# Side-chain substitutions in a nanobody against a NIPSNAP domain protein

An aspartate on a β-strand stands out beside the aromatic and aliphatic side chains that line much of this binding site. It belongs to the target, a NIPSNAP domain-containing protein from a Chloroflexota bacterium.

Target sequence: MYRYRAYQQVIYGRFNEFLKAWQELSAISRKKGWPEPSVWTPTVGTANEAVVEVEFQNLAAFQSYSDAFQSDAEAMKLFRGTAEIVVQGSAHDEIVEQVTKPLA

Starting nanobody sequence: QVQLQESGGGLVQAGGSLRLSCTTSGFTLLVYRISWFRQAPGEEREFVGEIGRLFFYPRYADSVKGRFTISRDNAKNTFYLQMNSLKTEDTAVYYCARRRNSRGSPSDAEAYAPWGQGTQVTVSS

In silico complex, binder last:
């Protein structure tokens, strides 16, 4: 089990716009049969940070999703639009693997 | 082993355009973060830009912002640096490099391994 996480700082006062964009992206994901992204904010942690997370069974699934997303004009337009509401230079990402097994 | 190889360098007149390629091998392209750096003679390597992936925005040095664009073709395992409105100050050896992890500044050259061999770009007046 893998998780892709994208971290960014949302410009103060623009968080509702950020959420709306990702709600629309989640709706596109549901329509296309893609994994749905979740958006997280820290209860304790860096102020104005948002984390967008998607879960994958394996890295091949991550590659397939990334290729499909990047080829979809509607999804890419929504994603590119978020660049204007995040603090430039604040972004980073990661892919993590679960190393503990789920209980049966 | 992950390998990186740049190509597409050459001589170009100021105001012109050039596209560099960075071909990768050994691993799935989307696992790695790739950046472009450049080095003029006698200078330290300077960060040029970092490719975005999935939900990660691309980043550029202020000196090239608006003139240079980084892109990728996942099917070809290749990254591109499109350089427009070239200036004599852009003359350098250009490198692509893999970011080893997310720690540290993207402009910190020590955060990167491996590096490509480099390709010379010369901008004449």
């Amino acid at each position: 089990m893998y998780r892709y996480r994208a971290y960014q700082q949302v410009i103060y006062g623009r968080f509702n716009e950020f959420l709306k964009a990702w709600q629309e992206l989640s709706a596109i994901s549901r329509k296309k049969g893609w994994p749905e992204p979740s958006v997280w904010t820290p209860t304790v942690g860096t102020a104005n940070e948002a984390v967008v997370e998607v879960e994958f069974q394996n890295l091949a699934a991550f590659q397939s999703y990334s290729d499909a997303f990047q080829s979809d004009a509607e999804a890419m337009k929504l994603f590119r639009g978020t660049a204007e509401i995040v603090v430039q230079g604040s972004a980073h990402d990661e892919i993590v693997e679960q190393v503990t097994k789920p209980l049966a | 082993q992950v390998q990186l190889q740049e190509s597409g360098g050459g001589l170009v007149q100021a105001g012109g355009s050039l596209r560099l390629s960075c071909t990768t091998s050994g691993f799935t392209l989307l696992v790695y973060r790739i950046s472009w750096f450049r080095q003029a003679p006698g200078e330290e390597r300077e960060f040029v830009g970092e490719i975005g992936r999935l939900f990660f925005y691309p980043r550029y040095a202020d000196s090239v912002k608006g003139r240079f664009t980084i892109s990728r073709d996942n099917a070809k395992n290749t990254f591109y640096l499109q350089m427009n409105s070239l200036k004599t100050e852009d003359t350098a050896v250009y490198y692509c490099a893999r970011r080893r992890n997310s720690r540290g500044s993207p402009s910190d050259a020590e955060a990167y391994a491996p590096w490509g061999q480099g390709t010379q770009v010369t901008v004449s007046s």

All structures and effects on binding were computed, and none was measured. Residues are numbered sequentially along each chain, not by an antibody convention.

In the starting model, the binder's CDR1 loop lay against the target helix bearing Phe62 and Gln63. CDR2 reached into the aromatic patch and along the strand bearing the aspartate, Asp93. Each mutant was made from the running best and compared with it.

## 1. Leu29Ala

Leu29, in the binder's CDR1, had no lasting contact with the target. With alanine in its place the modelled interface improved, and the mutant became the running best.

Ala29 made no steady contact either. Binder Tyr57 replaced Phe56 against target Ala91, while binder Arg33 lost its salt bridge to target Asp93. These shifts do not explain the gain.

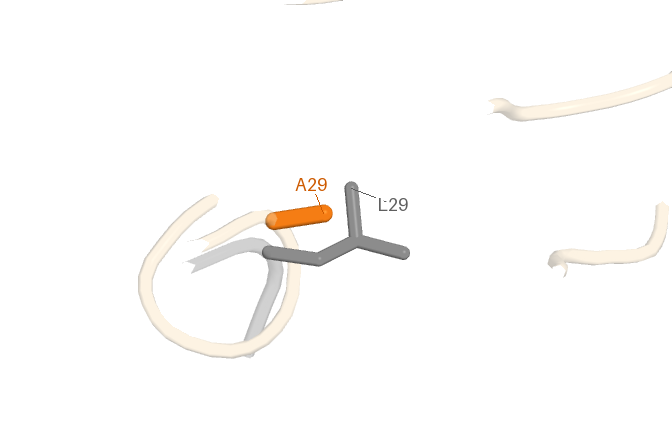
Leu29Ala is shown with the old side chain gray and the new one orange; target residues, blue in other close-ups, are too distant to appear. The close-ups each come from a single predicted structure, whose polar contacts are dashed; some don't hold up in repeat predictions, and the text doesn't count them.

## 2. Leu54Met

In CDR2, Leu54 nestled among target Tyr4, Phe62, Tyr65, Ser66 and Phe69. Predicted affinity was lower with methionine.

Met54 touched the same residues, so the contacts alone give no reason. Branched leucine may fit this aromatic hollow more closely, and the more flexible methionine generally loses more freedom on burial.

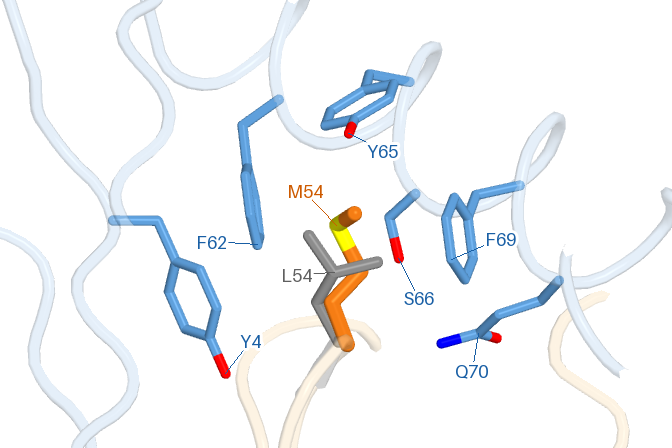
Leu54Met is shown among target Tyr4, Phe62, Tyr65 and Phe69.

## 3. Leu30Tyr

Leu30 of CDR1 rested against Gln63 and Ser66 on the target helix. Substituting tyrosine left predicted affinity about the same, and the running best was retained.

The ring lay against target Leu59, Phe62 and Gln63, and binder Arg33 regained its salt bridge to target Asp93. With Ser66 no longer touched, the mutant seems to have exchanged one set of contacts for another of similar value.

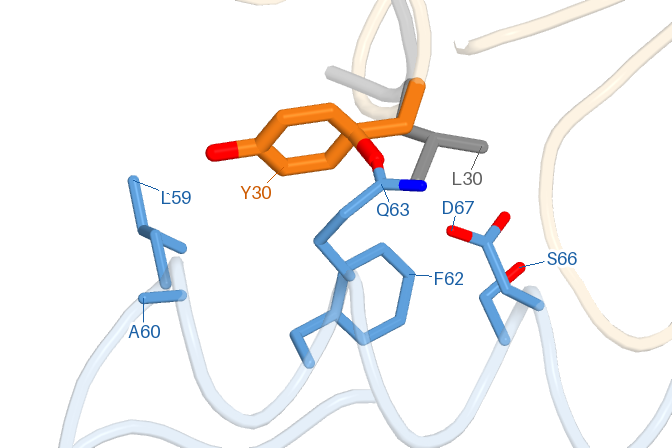
Leu30Tyr is shown beside target Leu59, Phe62, Gln63 and Ser66.

## 4. Leu30Ala

The same leucine, still touching target Gln63 and Ser66, was shortened to alanine. The modelled interface improved greatly, and the substitution was carried forward.

Ala30 contacted target Phe62 and Gln63, and the backbones of binder Ala29 and Ala30 both formed hydrogen bonds to that glutamine. Binder Thr28 also settled against target Leu59 and Gln63. The smaller side chain probably let CDR1 approach the helix closely enough for its main chain to take part.

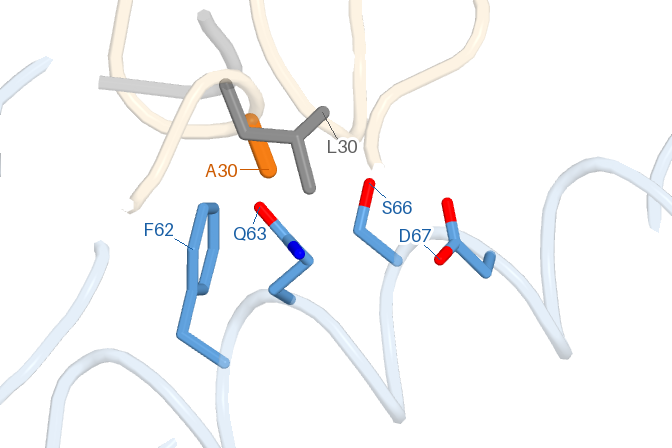
Leu30Ala is shown with target Phe62, Gln63, Ser66 and Asp67.

## 5. Ala30Ser

Serine added a hydroxyl to binder Ala30, which touched target Phe62 and Gln63 and bonded to the latter through its backbone. Predicted affinity was much lower.

Ser30 made a hydrogen bond to target Gln63 but no longer touched Phe62, and binder Ala29 lost its backbone bond. Small size was evidently insufficient. A hydroxyl is costly to strip of water and may have suited the neighbouring aromatic ring poorly.

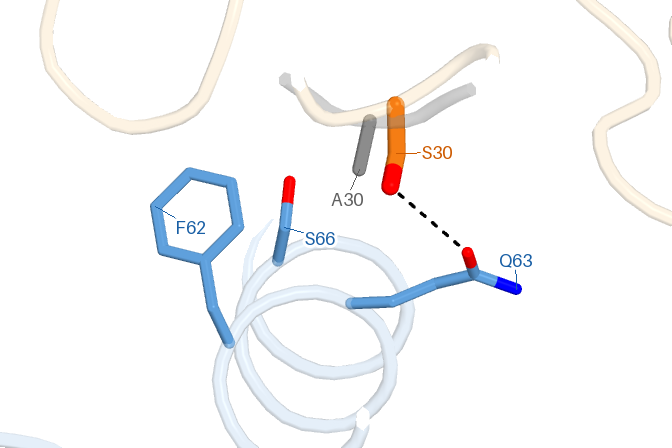
Ala30Ser is shown next to target Phe62, Gln63 and Ser66.

## 6. Leu54Gly

Glycine removed the side chain of binder Leu54, which occupied the hollow around target Tyr4, Phe62, Tyr65 and Phe69 while its backbone bonded to target Gln70. The modelled interface deteriorated severely.

The nanobody could not be placed reliably, so no new contacts could be assigned. Lost nonpolar burial and a more flexible CDR2 are both plausible causes.

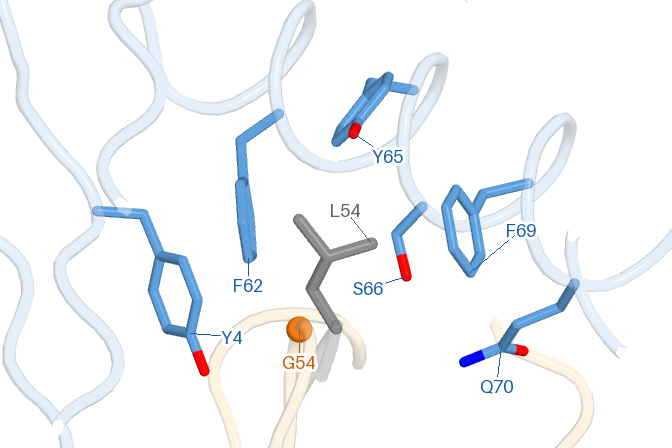
Leu54Gly is shown with target Tyr4, Phe62, Tyr65, Phe69 and Gln70.

## 7. Arg53Ala

Arg53 in CDR2 lay against target Tyr4 and Asp93 and formed a salt bridge with the aspartate. Truncation to alanine lowered predicted affinity.

Ala53 made only a backbone hydrogen bond to target Asp93, and CDR1 lost its backbone bonds to target Gln63. Binder Arg33 took up a salt bridge with the aspartate, but apparently could not replace what the arginine at position 53 had supplied.

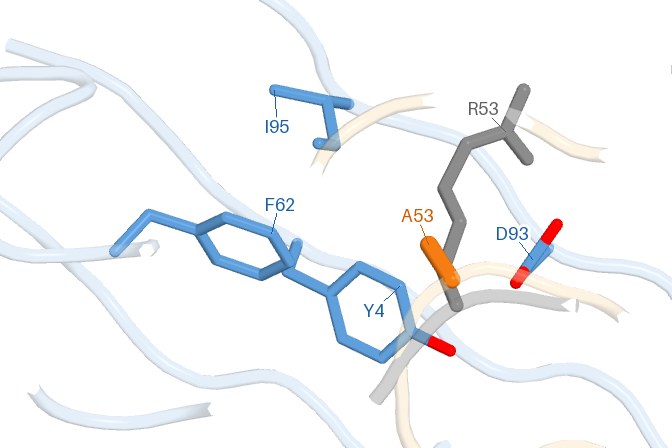
Arg53Ala is shown with target Tyr4, Phe62, Asp93 and Ile95.

## 8. Arg33His

In the running best, Arg33 of CDR1 only grazed target Asp93. Histidine gave higher predicted affinity, and this mutant became the running best.

His33 had no persistent target contact. Binder Arg53 shifted its packing from target Asp93 to Ile95 while keeping the salt bridge, and binder Phe56 regained target Ala91 and His92. Binder Leu54 lost its backbone bond to target Gln70. Removing a long, little-used cation near the aspartate may have let CDR2 settle more favorably.

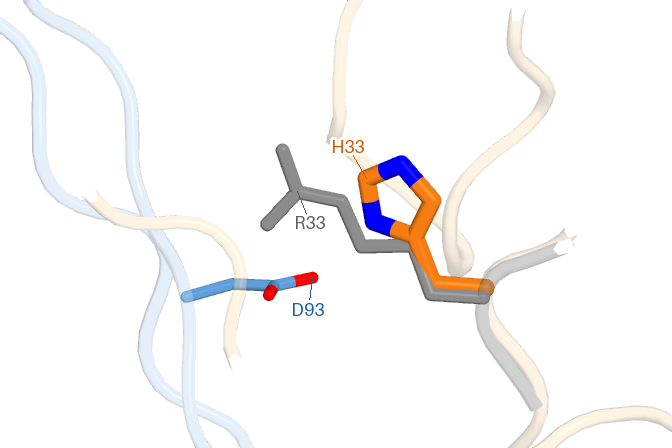
Arg33His is shown near target Asp93.

## 9. Ala30Ile

Isoleucine replaced binder Ala30, which sat against target Phe62 and Gln63. The modelled interface deteriorated.

Ile30 touched both residues and also target Ser66, but the backbone bonds from binder positions 29 and 30 to Gln63 disappeared. Like leucine and tyrosine, isoleucine probably held the loop too far from the helix, so that wider side-chain contact came at the main chain's expense.

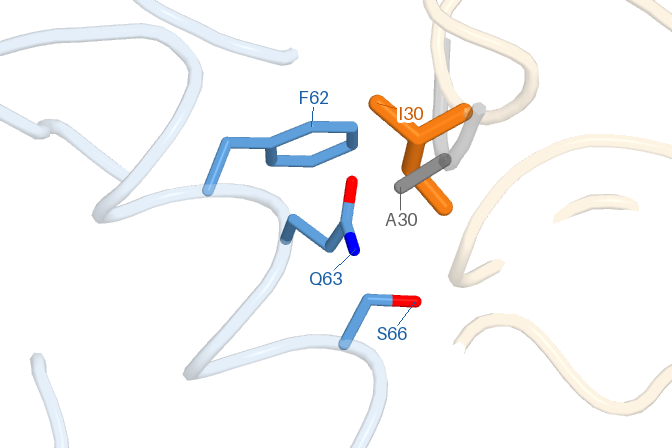
Ala30Ile is shown against target Phe62, Gln63 and Ser66.

## 10. Arg53His

Binder Arg53 now contacted target Tyr4 and Ile95 while pairing with Asp93. With histidine there, predicted affinity was far lower.

His53 touched target Tyr4 and Phe62 but made no salt bridge. Binder His33 gained a hydrogen bond to target Asp93, while CDR1 lost contacts with the helix. A short, mostly neutral ring probably could not reproduce arginine's reach or charge.

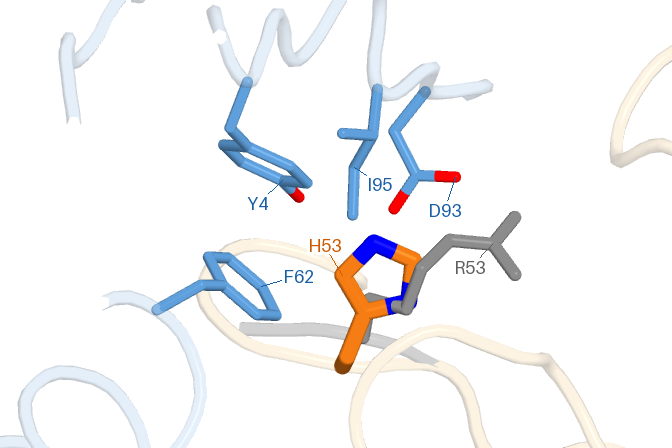
Arg53His is shown among target Tyr4, Phe62, Asp93 and Ile95.

## 11. Phe55Pro

Phe55 of CDR2 filled a pocket formed by target Tyr4, Ala6, Trp22, Val52, Val54, Tyr65, Phe69 and Phe79, and its backbone bonded to Tyr4. Proline caused a large deterioration of the modelled interface.

Pro55 reached only target Phe69, Gln70, Met76 and Phe79, and the backbone bond was gone. Proline has no amide hydrogen and restricts the main chain, and its small ring probably left the depth of the pocket empty.

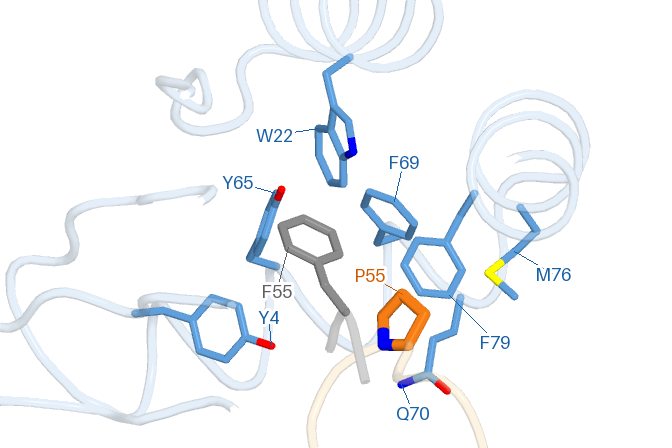
Phe55Pro is shown with target Tyr4, Trp22, Tyr65, Phe69 and Phe79.

## 12. Arg103Lys

In CDR3, Arg103 leaned on target His92 and formed a hydrogen bond with it. Predicted affinity was essentially unchanged by lysine, and the running best kept its arginine.

Lys103 preserved the packing without the hydrogen bond. That bond therefore seems to have contributed little, as is common where water competes for polar groups.

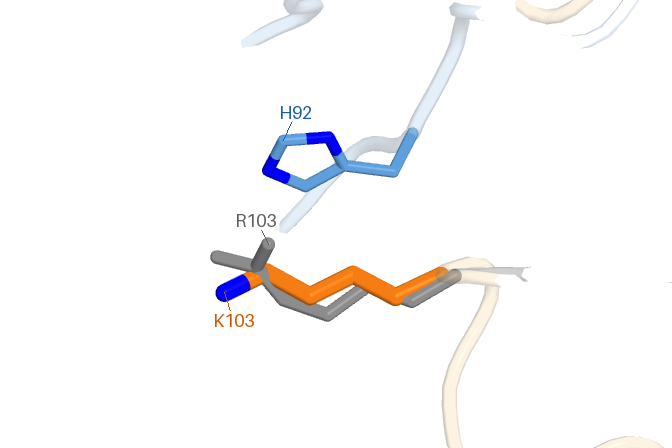
Arg103Lys is shown beside target His92.

## 13. Val31Leu

Val31 of CDR1 fitted between target Leu59, Phe62 and Ile95. When it was lengthened to leucine, the modelled interface deteriorated.

Leu31 kept target Leu59 and Phe62 but lost Ile95, and binder Ala29 and Ala30 lost their backbone bonds to target Gln63. Both side chains are nonpolar, so shape is the likelier cause, with the longer one displacing the loop.

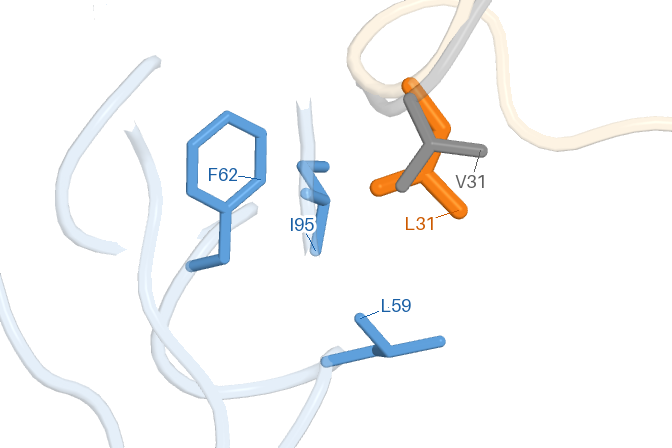
Val31Leu is shown with target Leu59, Phe62 and Ile95.

## 14. Phe55Thr

Threonine replaced binder Phe55 in the pocket lined by target Tyr4, Trp22, Tyr65, Phe69 and Phe79. Predicted affinity fell steeply.

The model gave no dependable arrangement of the complex from which to read contacts. Together with the proline mutant, the result suggests that this pocket needs a large nonpolar occupant, which small, polar threonine cannot provide.

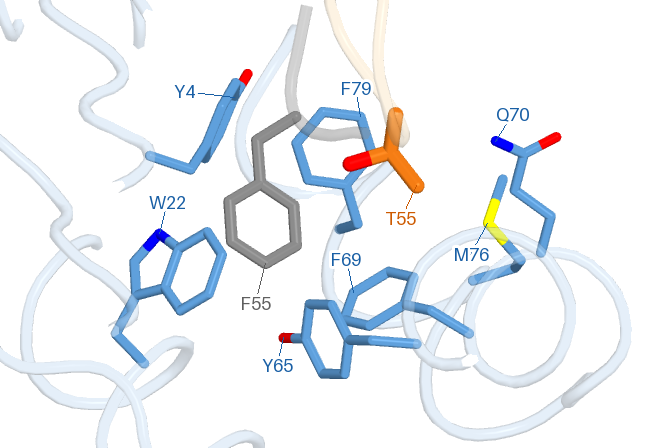
Phe55Thr is shown among target Tyr4, Trp22, Tyr65, Phe69 and Phe79.

## 15. Ser102Tyr

Ser102 of CDR3 touched target His92 and formed hydrogen bonds to both the backbone and the side chain of target Asp93. The modelled interface deteriorated sharply with tyrosine.

Tyr102 found no stable contact, and new bonds from binder His33 and Arg53 to the aspartate did not compensate. Tyrosine carries its hydroxyl much farther from the main chain, and the ring probably could not fit where serine had met the strand.

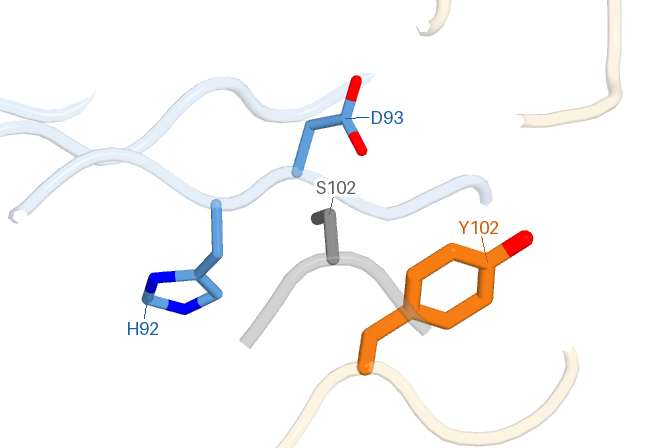
Ser102Tyr is shown near target His92 and Asp93.

## 16. Arg53Gly

Glycine eliminated the side chain through which binder Arg53 touched target Tyr4 and Ile95 and paired with Asp93. The mutant had much lower predicted affinity.

Gly53 made only a backbone bond to target Asp93, and CDR1 lost its backbone bonds to target Gln63. Alanine had behaved similarly at a smaller cost, although in an earlier running best. Glycine's flexibility may have compounded the loss of the side chain.

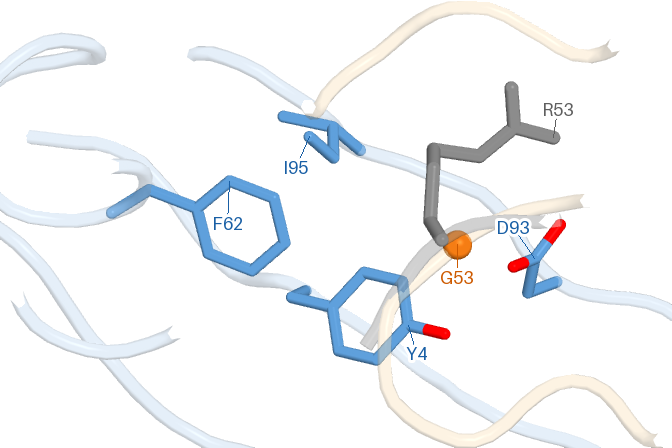
Arg53Gly is shown beside target Tyr4, Phe62, Asp93 and Ile95.

## 17. Arg53Lys

Binder Arg53, with its salt bridge to target Asp93 and its contacts with Tyr4 and Ile95, was exchanged for lysine. Predicted affinity was lower.

Lys53 kept all these interactions and also pressed against target Phe62, while binder Ala30 lost that residue and Ala29 lost its bond to target Gln63. Charge alone thus seems insufficient. Arginine's flat guanidinium group may reach the aspartate in a way that leaves CDR1 undisturbed.

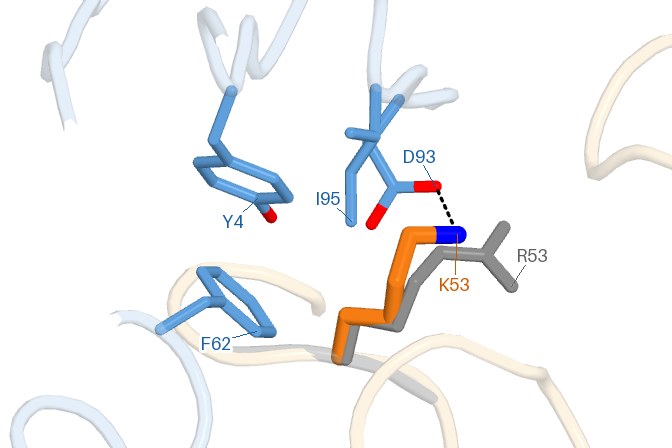
Arg53Lys is shown with target Tyr4, Phe62, Asp93 and Ile95.

## 18. Arg53Tyr

Tyrosine took the place of binder Arg53 beside target Tyr4, Asp93 and Ile95. The modelled interface deteriorated greatly.

Tyr53 lay against target Tyr4, Phe62 and Ile95 and made a backbone bond to Tyr4, but the salt bridge and the CDR1 backbone bonds to target Gln63 were lost. As with histidine, a ring here probably both sacrificed the charge pair and crowded CDR1 near target Phe62.

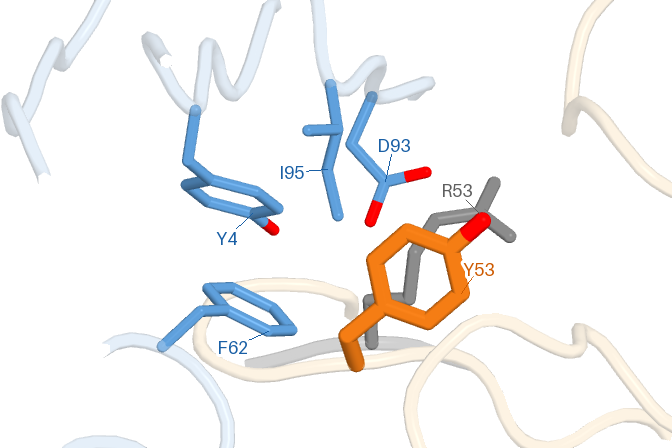
Arg53Tyr is shown among target Tyr4, Phe62, Asp93 and Ile95.

## The final design and what the target favors

The best design overall was Leu29Ala+Leu30Ala+Arg33His, whose predicted affinity was far higher than that of the starting nanobody. Its interface was modelled with confidence.

Final sequence: QVQLQESGGGLVQAGGSLRLSCTTSGFTAAVYHISWFRQAPGEEREFVGEIGRLFFYPRYADSVKGRFTISRDNAKNTFYLQMNSLKTEDTAVYYCARRRNSRGSPSDAEAYAPWGQGTQVTVSS

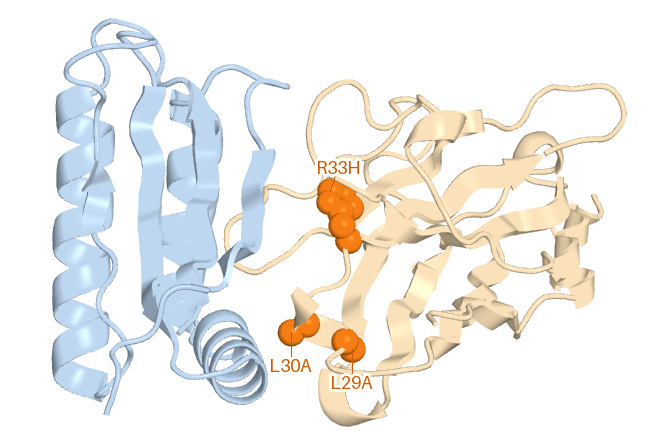
The final complex is shown with the target pale blue, the binder pale orange and the side chains of Leu29Ala+Leu30Ala+Arg33His as orange spheres.

The predictions favor a nonpolar core in CDR2, with Phe55 filling the pocket around target Trp22 and Leu54 in the adjoining aromatic hollow. At target Asp93, they favor a salt bridge from binder Arg53 and hydrogen bonds from the compact Ser102. Binder Phe56, Tyr57 and Asn74 also contacted the target, but their importance was not tested.

In CDR1, the predictions favor alanine at positions 29 and 30 and valine at 31, a combination that brought the backbone within bonding distance of target Gln63. Histidine was preferred to arginine at binder position 33, whereas position 103 in CDR3 accepted either arginine or lysine.

By the same predictions, a binder should avoid bulk or a hydroxyl at position 30, a larger side chain at 31 or 102, methionine or glycine at 54, and a small residue at 55. It should also keep arginine at 53, where even lysine fell short.